User: The target is a Micromonosporaceae flavoprotein: MTEPAVSLVVCGAPLTSRTPDLAASLITSGYQVSVIATPAASDWLDADAVEAVTGAAPRLAFRAPGSAKSDVDPMAMVVCPATFNTVNKVAAGAADSYALSSICSAMGARLPLVVAPMVNNKLWGHPAWSTSLDVLRSVGATFVDLHTGDHRPVAVESGTGPQVVERFDPRWLATAVAAALNR
The starting minibinder is: GYAEQIAAIRAVGTRLRELVAEGKPDSPEGRATYALLMALPAKNREDQSERLDDLYEHGASPWNQ

A model of the two together, with the target as the first chain:
């Protein structure tokens, strides 16, 4: 008996410190959760706590050749927190890590995709950013604002990151996944 | 300590996944198990947090990947 799978991709931004909470909220919503991390996420990621919650260690690397591991195909993907680097790279088709390859594959397959950007106001103003968000919108991605949970994300103002992390409600991701799956 | 914290998270997380597999996440036990899991401390790495927030806020941070 296999619950529907959701991939949770976490990137190099402070909200990654709450990955166990994010995964728990998705699990209690009825999903099995696999966590994928970008290399930069490791500075915030409590890999032991993630394994304790989800039953599996977060994955950073491609499967070794000859490995007999069989993964369940996800029904949806969540990228939270999504960084400036990650979003711009996947919008341009860069797939040079397991996390980026996984997101690019989901975009190509039009998998339901939820993206919660954590990007400061200076980077948000870079002209490439709006173009990259439009690319994600073109494949049906929905966004989650870190301050409110609504679909119109805004920059995380400089100096407010710790408060944004503390106040984030993981239920916003579960709500967004359910909405994405029902479309 | 940390090892005891992880063991507690694992016990509660395992029970939550079992309840979900049984179709019972919204049962009284399911709601209580989830509430307990969310109440267990999931601490960020405080000794690095201020430095990493500074890198995040003031430049092209390698941590923004």
């Amino acid at each position: 008996m296999t619950e529907p799978a959701v991939s949770l991709v976490v990137c190099g931004a402070p909200l990654t410190s709450r990955t166990p909470d994010l995964a728990a909220s998705l699990i209690t919503s009825g999903y099995q959760v696999s966590v994928i991390a970008t290399p930069a996420a490791s500075d915030w990621l409590d890999a032991d706590a993630v394994e304790a919650v989800t039953g599996a260690a977060p994955r950073l690397a491609f499967r070794a050749p000859g490995s007999a591991k069989s993964d369940v195909d996800p029904m949806a993907m969540v990228v939270c927190p999504a960084t400036f680097n990650t979003v711009n790279k996947v919008a341009a088709g860069a797939a040079d890590s397991y996390a980026l390859s996984s997101i690019c594959s989901a975009m190509g397959a039009r998998l339901p995709l939820v993206v919660a950007p954590m990007v400061n106001n200076k980077l948000w103003g870079h002209p490439a950013w709006s173009t990259s968000l439009d690319v994600l919108r073109s494949v049906g991605a929905t966004f989650v604002d870190l301050h409110t949970g609504d679909h119109r994300p805004v920059a995380v103002e400089s100096g407010t990151g710790p408060q944004v992390v503390e106040r984030f409600d993981p239920r916003w991701l579960a709500t967004a996944v359910a909405a994405a799956l029902n479309r | 300590g940390y090892a005891e914290q992880i063991a507690a998270i694992r016990a509660v997380g395992t029970r939550l996944r079992e309840l979900v597999a049984e179709g019972k996440p919204d049962s009284p036990e399911g709601r209580a198990t989830y509430a307990l899991l969310m109440a267990l401390p999931a601490k960020n790495r405080e000794d690095q947090s201020e430095r990493l927030d500074d890198l995040y806020e003031h430049g092209a941070s390698p941590w923004n990947q």
How does it sit?

Expert: All structures and binding outcomes here are computer predictions, not measurements. The binder's first helix lies against target I27, T28 and the stretch around A52. Its second runs past target A24, D21, W44 and P14, and its tail reaches target T83. Each mutant is compared with the parent sequence, the best design so far.

User: What does Y56E do? Binder Y56 rests on target P14.

Expert: Predicted binding is sharply reduced. E56 hydrogen-bonds to the target's G159 backbone but leaves P14, suggesting that a carboxylate substitutes poorly for nonpolar contact with proline.

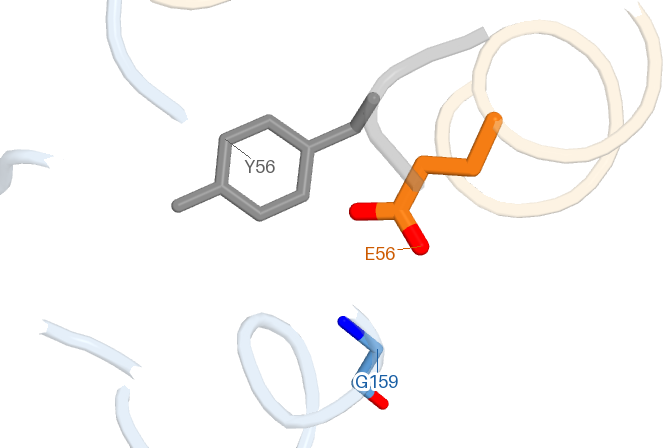
Y56E near target G159, with the old side chain gray, the new one orange and target residues blue. These views use one predicted model apiece and draw its polar contacts as dashes; only those that persist from model to model count as bonds in the text.

User: What about L37M with Q65K? L37 touches target A24 and V53, while Q65's backbone hydrogen-bonds to target T83.

Expert: The pair is computed to be unfavorable. The binder shifts, M37 keeps only target V53, and K65 has no lasting partner. Either loss could matter.

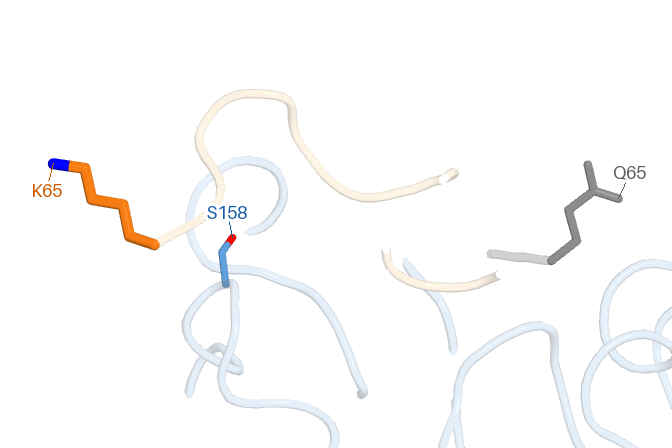
Q65K beside target S158.

User: And M38K with D53V? M38 lies against target D21, and D53 grazes target P14 and P162.

Expert: Together they are predicted to diminish binding greatly. No reliable placement emerges, so contacts cannot explain why.

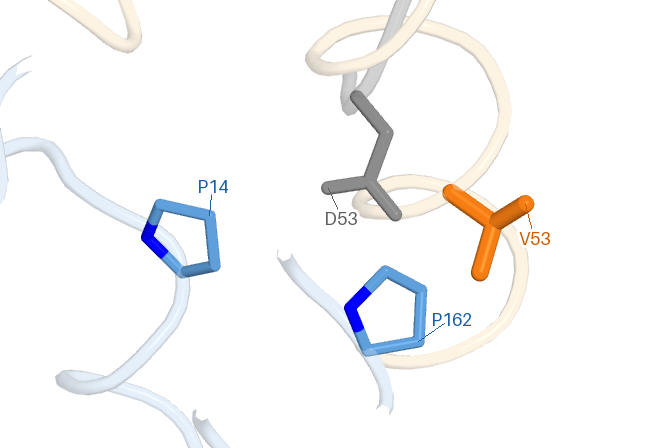
D53V with target P14 and P162.

User: How do R10W and L16W fare? R10 meets target A52, and L16 meets target I27 and T28.

Expert: This mutant is computed to be strongly unfavorable. W10 moves to target E51 and W16 adds target A24 and V53, but binder Y2, I6 and I9 lose contacts. The bulky rings may displace the first helix.

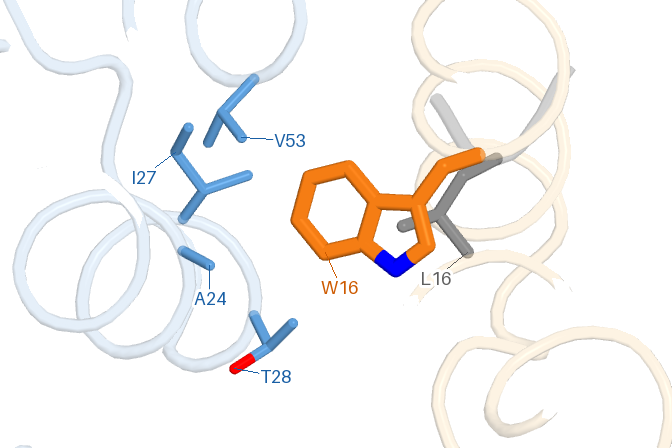
L16W among target A24, I27, T28 and V53.

User: What of L37W with Y56F, where the old residues touch target A24 and V53, and P14, respectively?

Expert: Predicted binding is greatly reduced. W37 adds target P20 and A49, and F56 reaches the target's M118 loop, yet binder I6 and I9 lose their original partners. Disturbing that helix may outweigh the gains, though neither replacement is isolated.

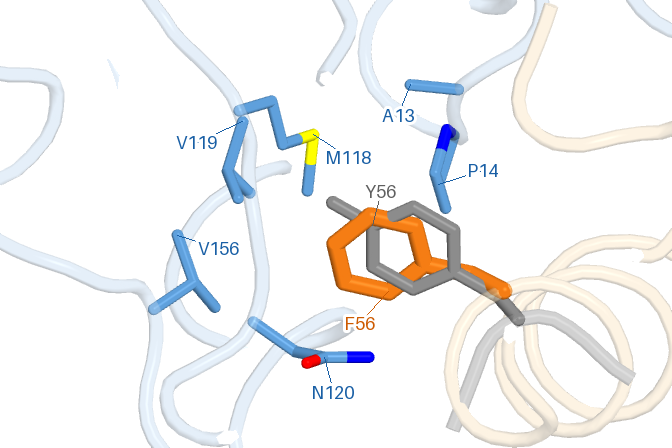
Y56F with target P14, M118, V119, N120 and V156.

User: And R17H with P25L? R17 touches target I27 and T54 and hydrogen-bonds to the A52 and V53 backbones; P25 brushes target T28.

Expert: The combination is computed to be highly unfavorable, and its placement is uncertain. Histidine may be too short for arginine's hydrogen bonds, but P25L could contribute.

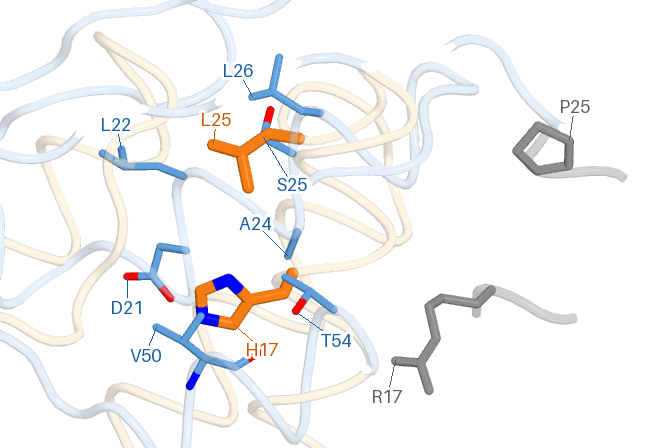
R17H and P25L with target D21, A24, S25 and T54.

User: What does N64Q do? This tail residue skims target G12 and L123.

Expert: It is predicted to diminish binding. Q64 holds no stable contact, while binder R45 approaches both the oppositely charged target D21 and the like-charged R18. The cause is unclear.

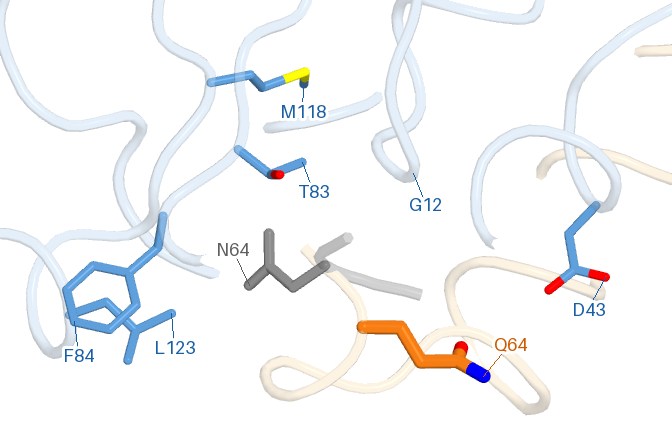
N64Q near target G12, T83 and L123.

User: How about Q65R, at the backbone hydrogen bond to target T83?

Expert: Predicted binding is essentially unchanged, and the parent sequence stays. That bond disappears as the binder shifts; new contacts, such as binder V20 with target E3, may compensate.

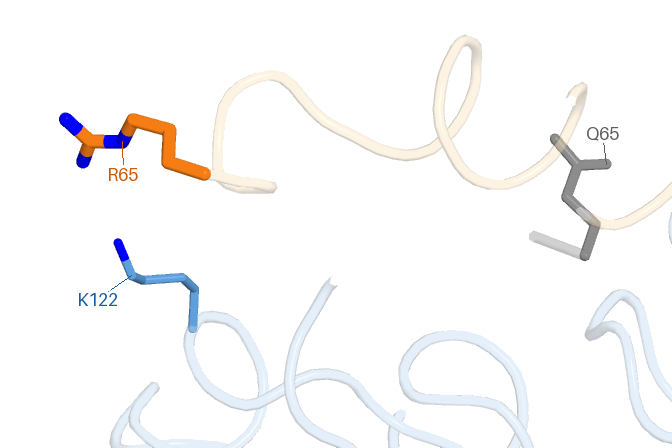
Q65R beside target K122.

User: And G13L with R17N? G13 lies just within reach of target A52 and V53, whose backbones R17 bonds to.

Expert: Predicted binding is severely reduced, with no dependable arrangement of the complex. Leucine might crowd a tight spot, or asparagine might lack the necessary reach.

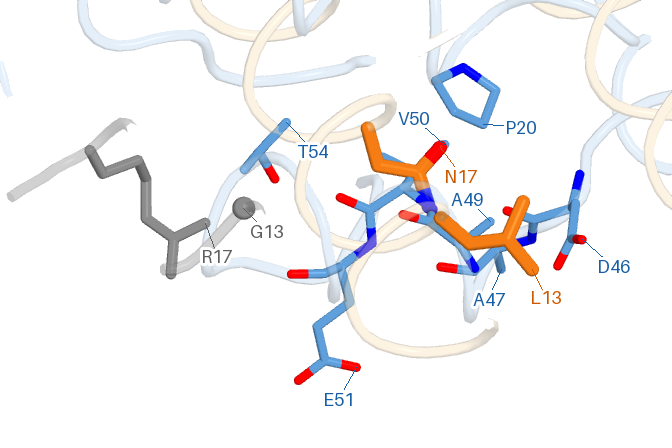
G13L and R17N with target A49, V50, E51 and T54.

User: What about Y34H with E57L? Y34 covers target A24, S25 and T28, and E57 hydrogen-bonds to target S158.

Expert: These are predicted to diminish binding substantially. H34 hydrogen-bonds to target T28 but loses S25, and L57 finds no regular partner. The smaller ring or the missing polar contact could be responsible.

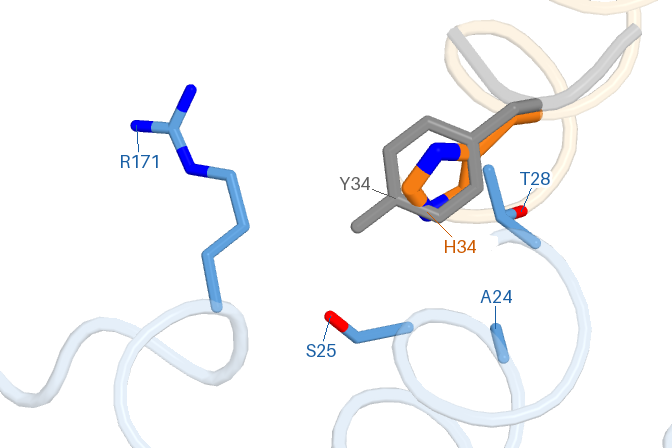
Y34H with target A24, S25, T28 and R171.

User: And W63N? In the tail, W63 lightly touches target G12, A13 and A40.

Expert: It is computed to be very unfavorable. N63 makes no persistent contact, and binder R17 leaves target I27. Tryptophan may steady the tail, but its faint contacts hardly explain so large an effect.

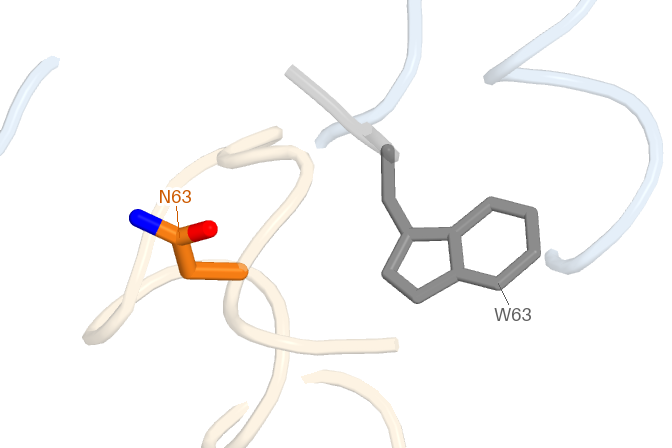
W63N, with no target residue near enough to draw.

User: How does P25Y with M38K fare? P25 grazes target T28, and M38 rests on target D21.

Expert: Predicted binding is much reduced. The binder docks differently, with Y25 against target D21, A24 and V53, and K38 just reaching target D46. The original fit is apparently disrupted, by either replacement or both.

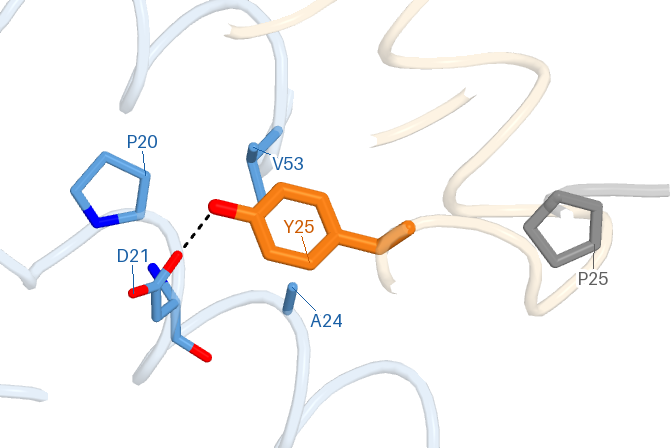
P25Y with target P20, D21, A24 and V53.

User: What of Q65L, where the backbone bonds to target T83?

Expert: The replacement is computed to be unfavorable. L65 has no settled contact. Since Q65R loses the same bond without penalty, this chain end may simply prefer a polar side chain.

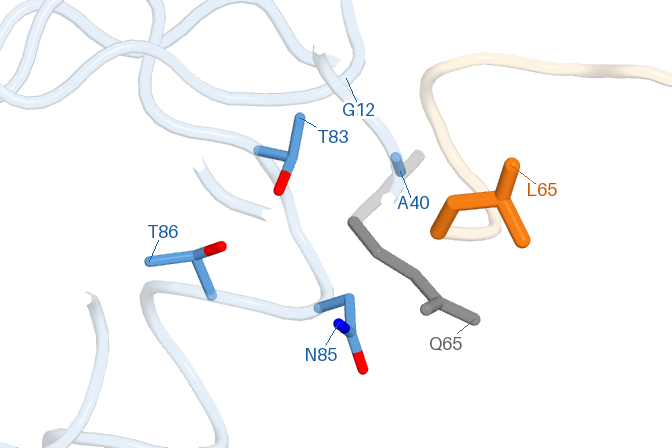
Q65L near target G12, T83 and N85.

User: And P25N, in the loop that brushes target T28?

Expert: Predicted binding is improved, and this becomes the parent sequence. N25 hydrogen-bonds to the target's T28 backbone, while binder D53 and Y56 gain contact with target P14 and W44, respectively. A small amide can donate a hydrogen bond where proline cannot, which probably anchors the loop.

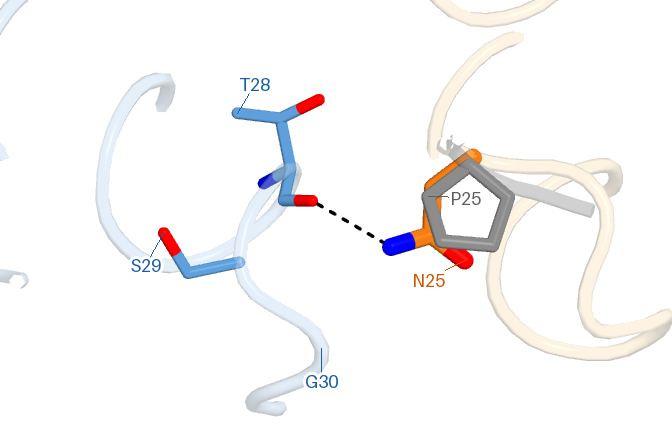
P25N with target T28, S29 and G30.

User: What does N64Q do in this background, where N64 has no consistent target partner?

Expert: Predicted binding is about unchanged, so N64 stays. Q64 skims target A40, and binder Y56 loses target W44. These contacts do not explain why the effect differs between backgrounds.

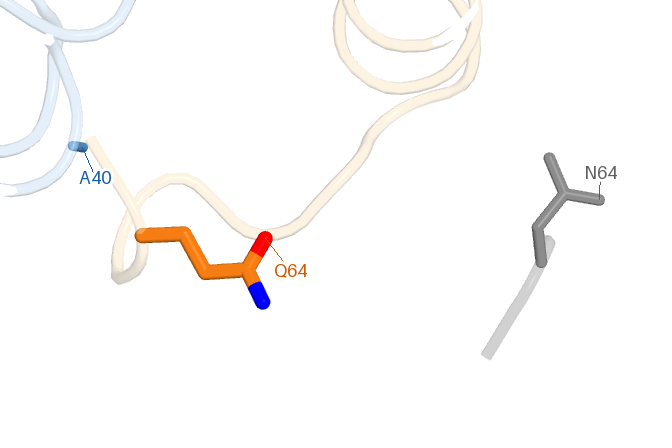
N64Q beside target A40.

User: How about A3D with P41L? Neither old residue, one in each helix, stays in contact with the target.

Expert: The pair is predicted to boost binding, and both enter the parent sequence. D3 remains unengaged, while L41 settles against target P20, D21 and V53. The binder shifts, its N44 hydrogen-bonding to target D46 and its D53 leaving target P14 and P162. Leucine plausibly fills a gap and suits a helix better than proline, though A3D may contribute.

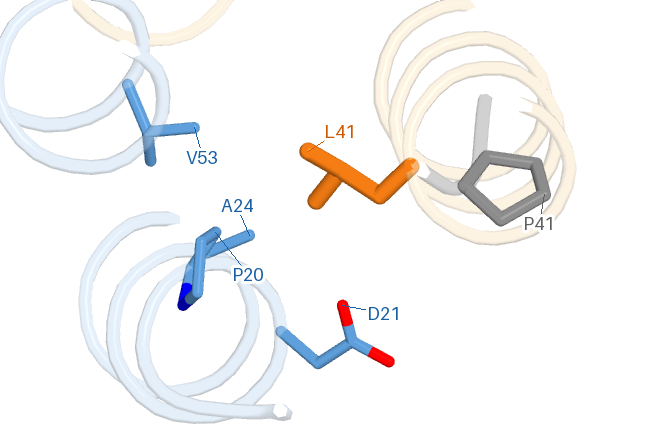
P41L among target P20, D21, A24 and V53.

User: And Y56V? Y56 now touches target P14, W44, G161 and P162.

Expert: Predicted binding is roughly unchanged, and Y56 is kept. V56 retains target P14, W44 and P162, suggesting that nonpolar contact matters more here than the ring.

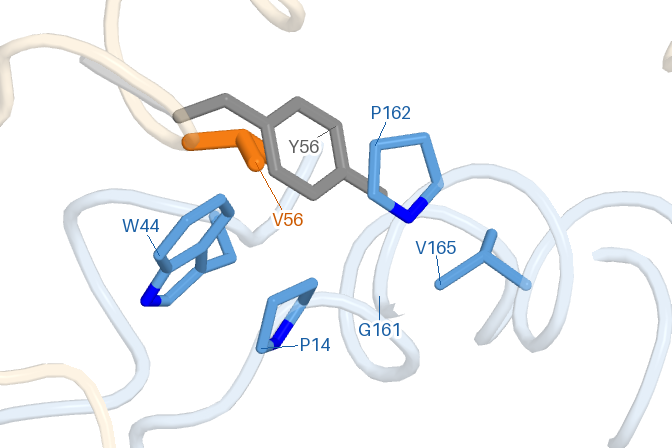
Y56V with target P14, W44, G161 and P162.

User: Which design is best overall?

Expert: The one carrying A3D, P25N and P41L, whose predicted binding is greatly improved over the start: GYDEQIAAIRAVGTRLRELVAEGKNDSPEGRATYALLMALLAKNREDQSERLDDLYEHGASPWNQ

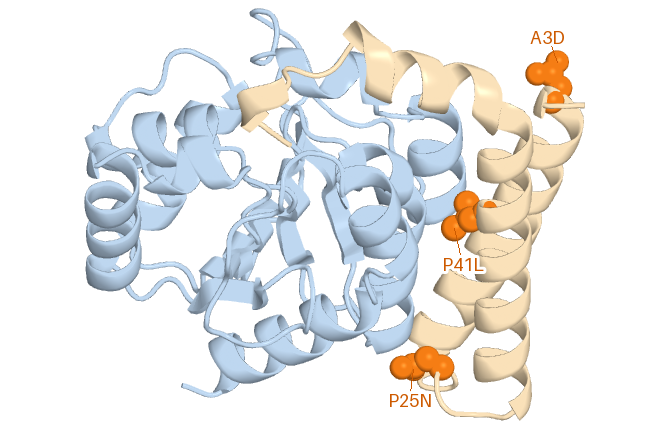
The final complex, with the target pale blue, the binder pale orange and side chains changed from the start as orange spheres.

User: What does this target want from a binder?

Expert: The predictions favor nonpolar side chains over target P20, A24, I27, T28, A52 and V53, supplied by binder I9, L16, V20, Y34, L37 and L41. Around target P14 and W44, binder L52 and L55 pack alongside position 56, where tyrosine or valine serves. Hydrogen bonds to the target's backbone also appear valuable, from a long arginine at binder position 17 and a compact asparagine at 25. The modelled tail prefers W63 and a polar position 65.

They argue against glutamate at binder position 56 and, with less certainty because the replacements come paired, against tryptophan at 10, 16 or 37, lysine at 38, shorter residues at 17, and bulk at 13 or 25. Extra contacts seem not to help when they displace the first helix.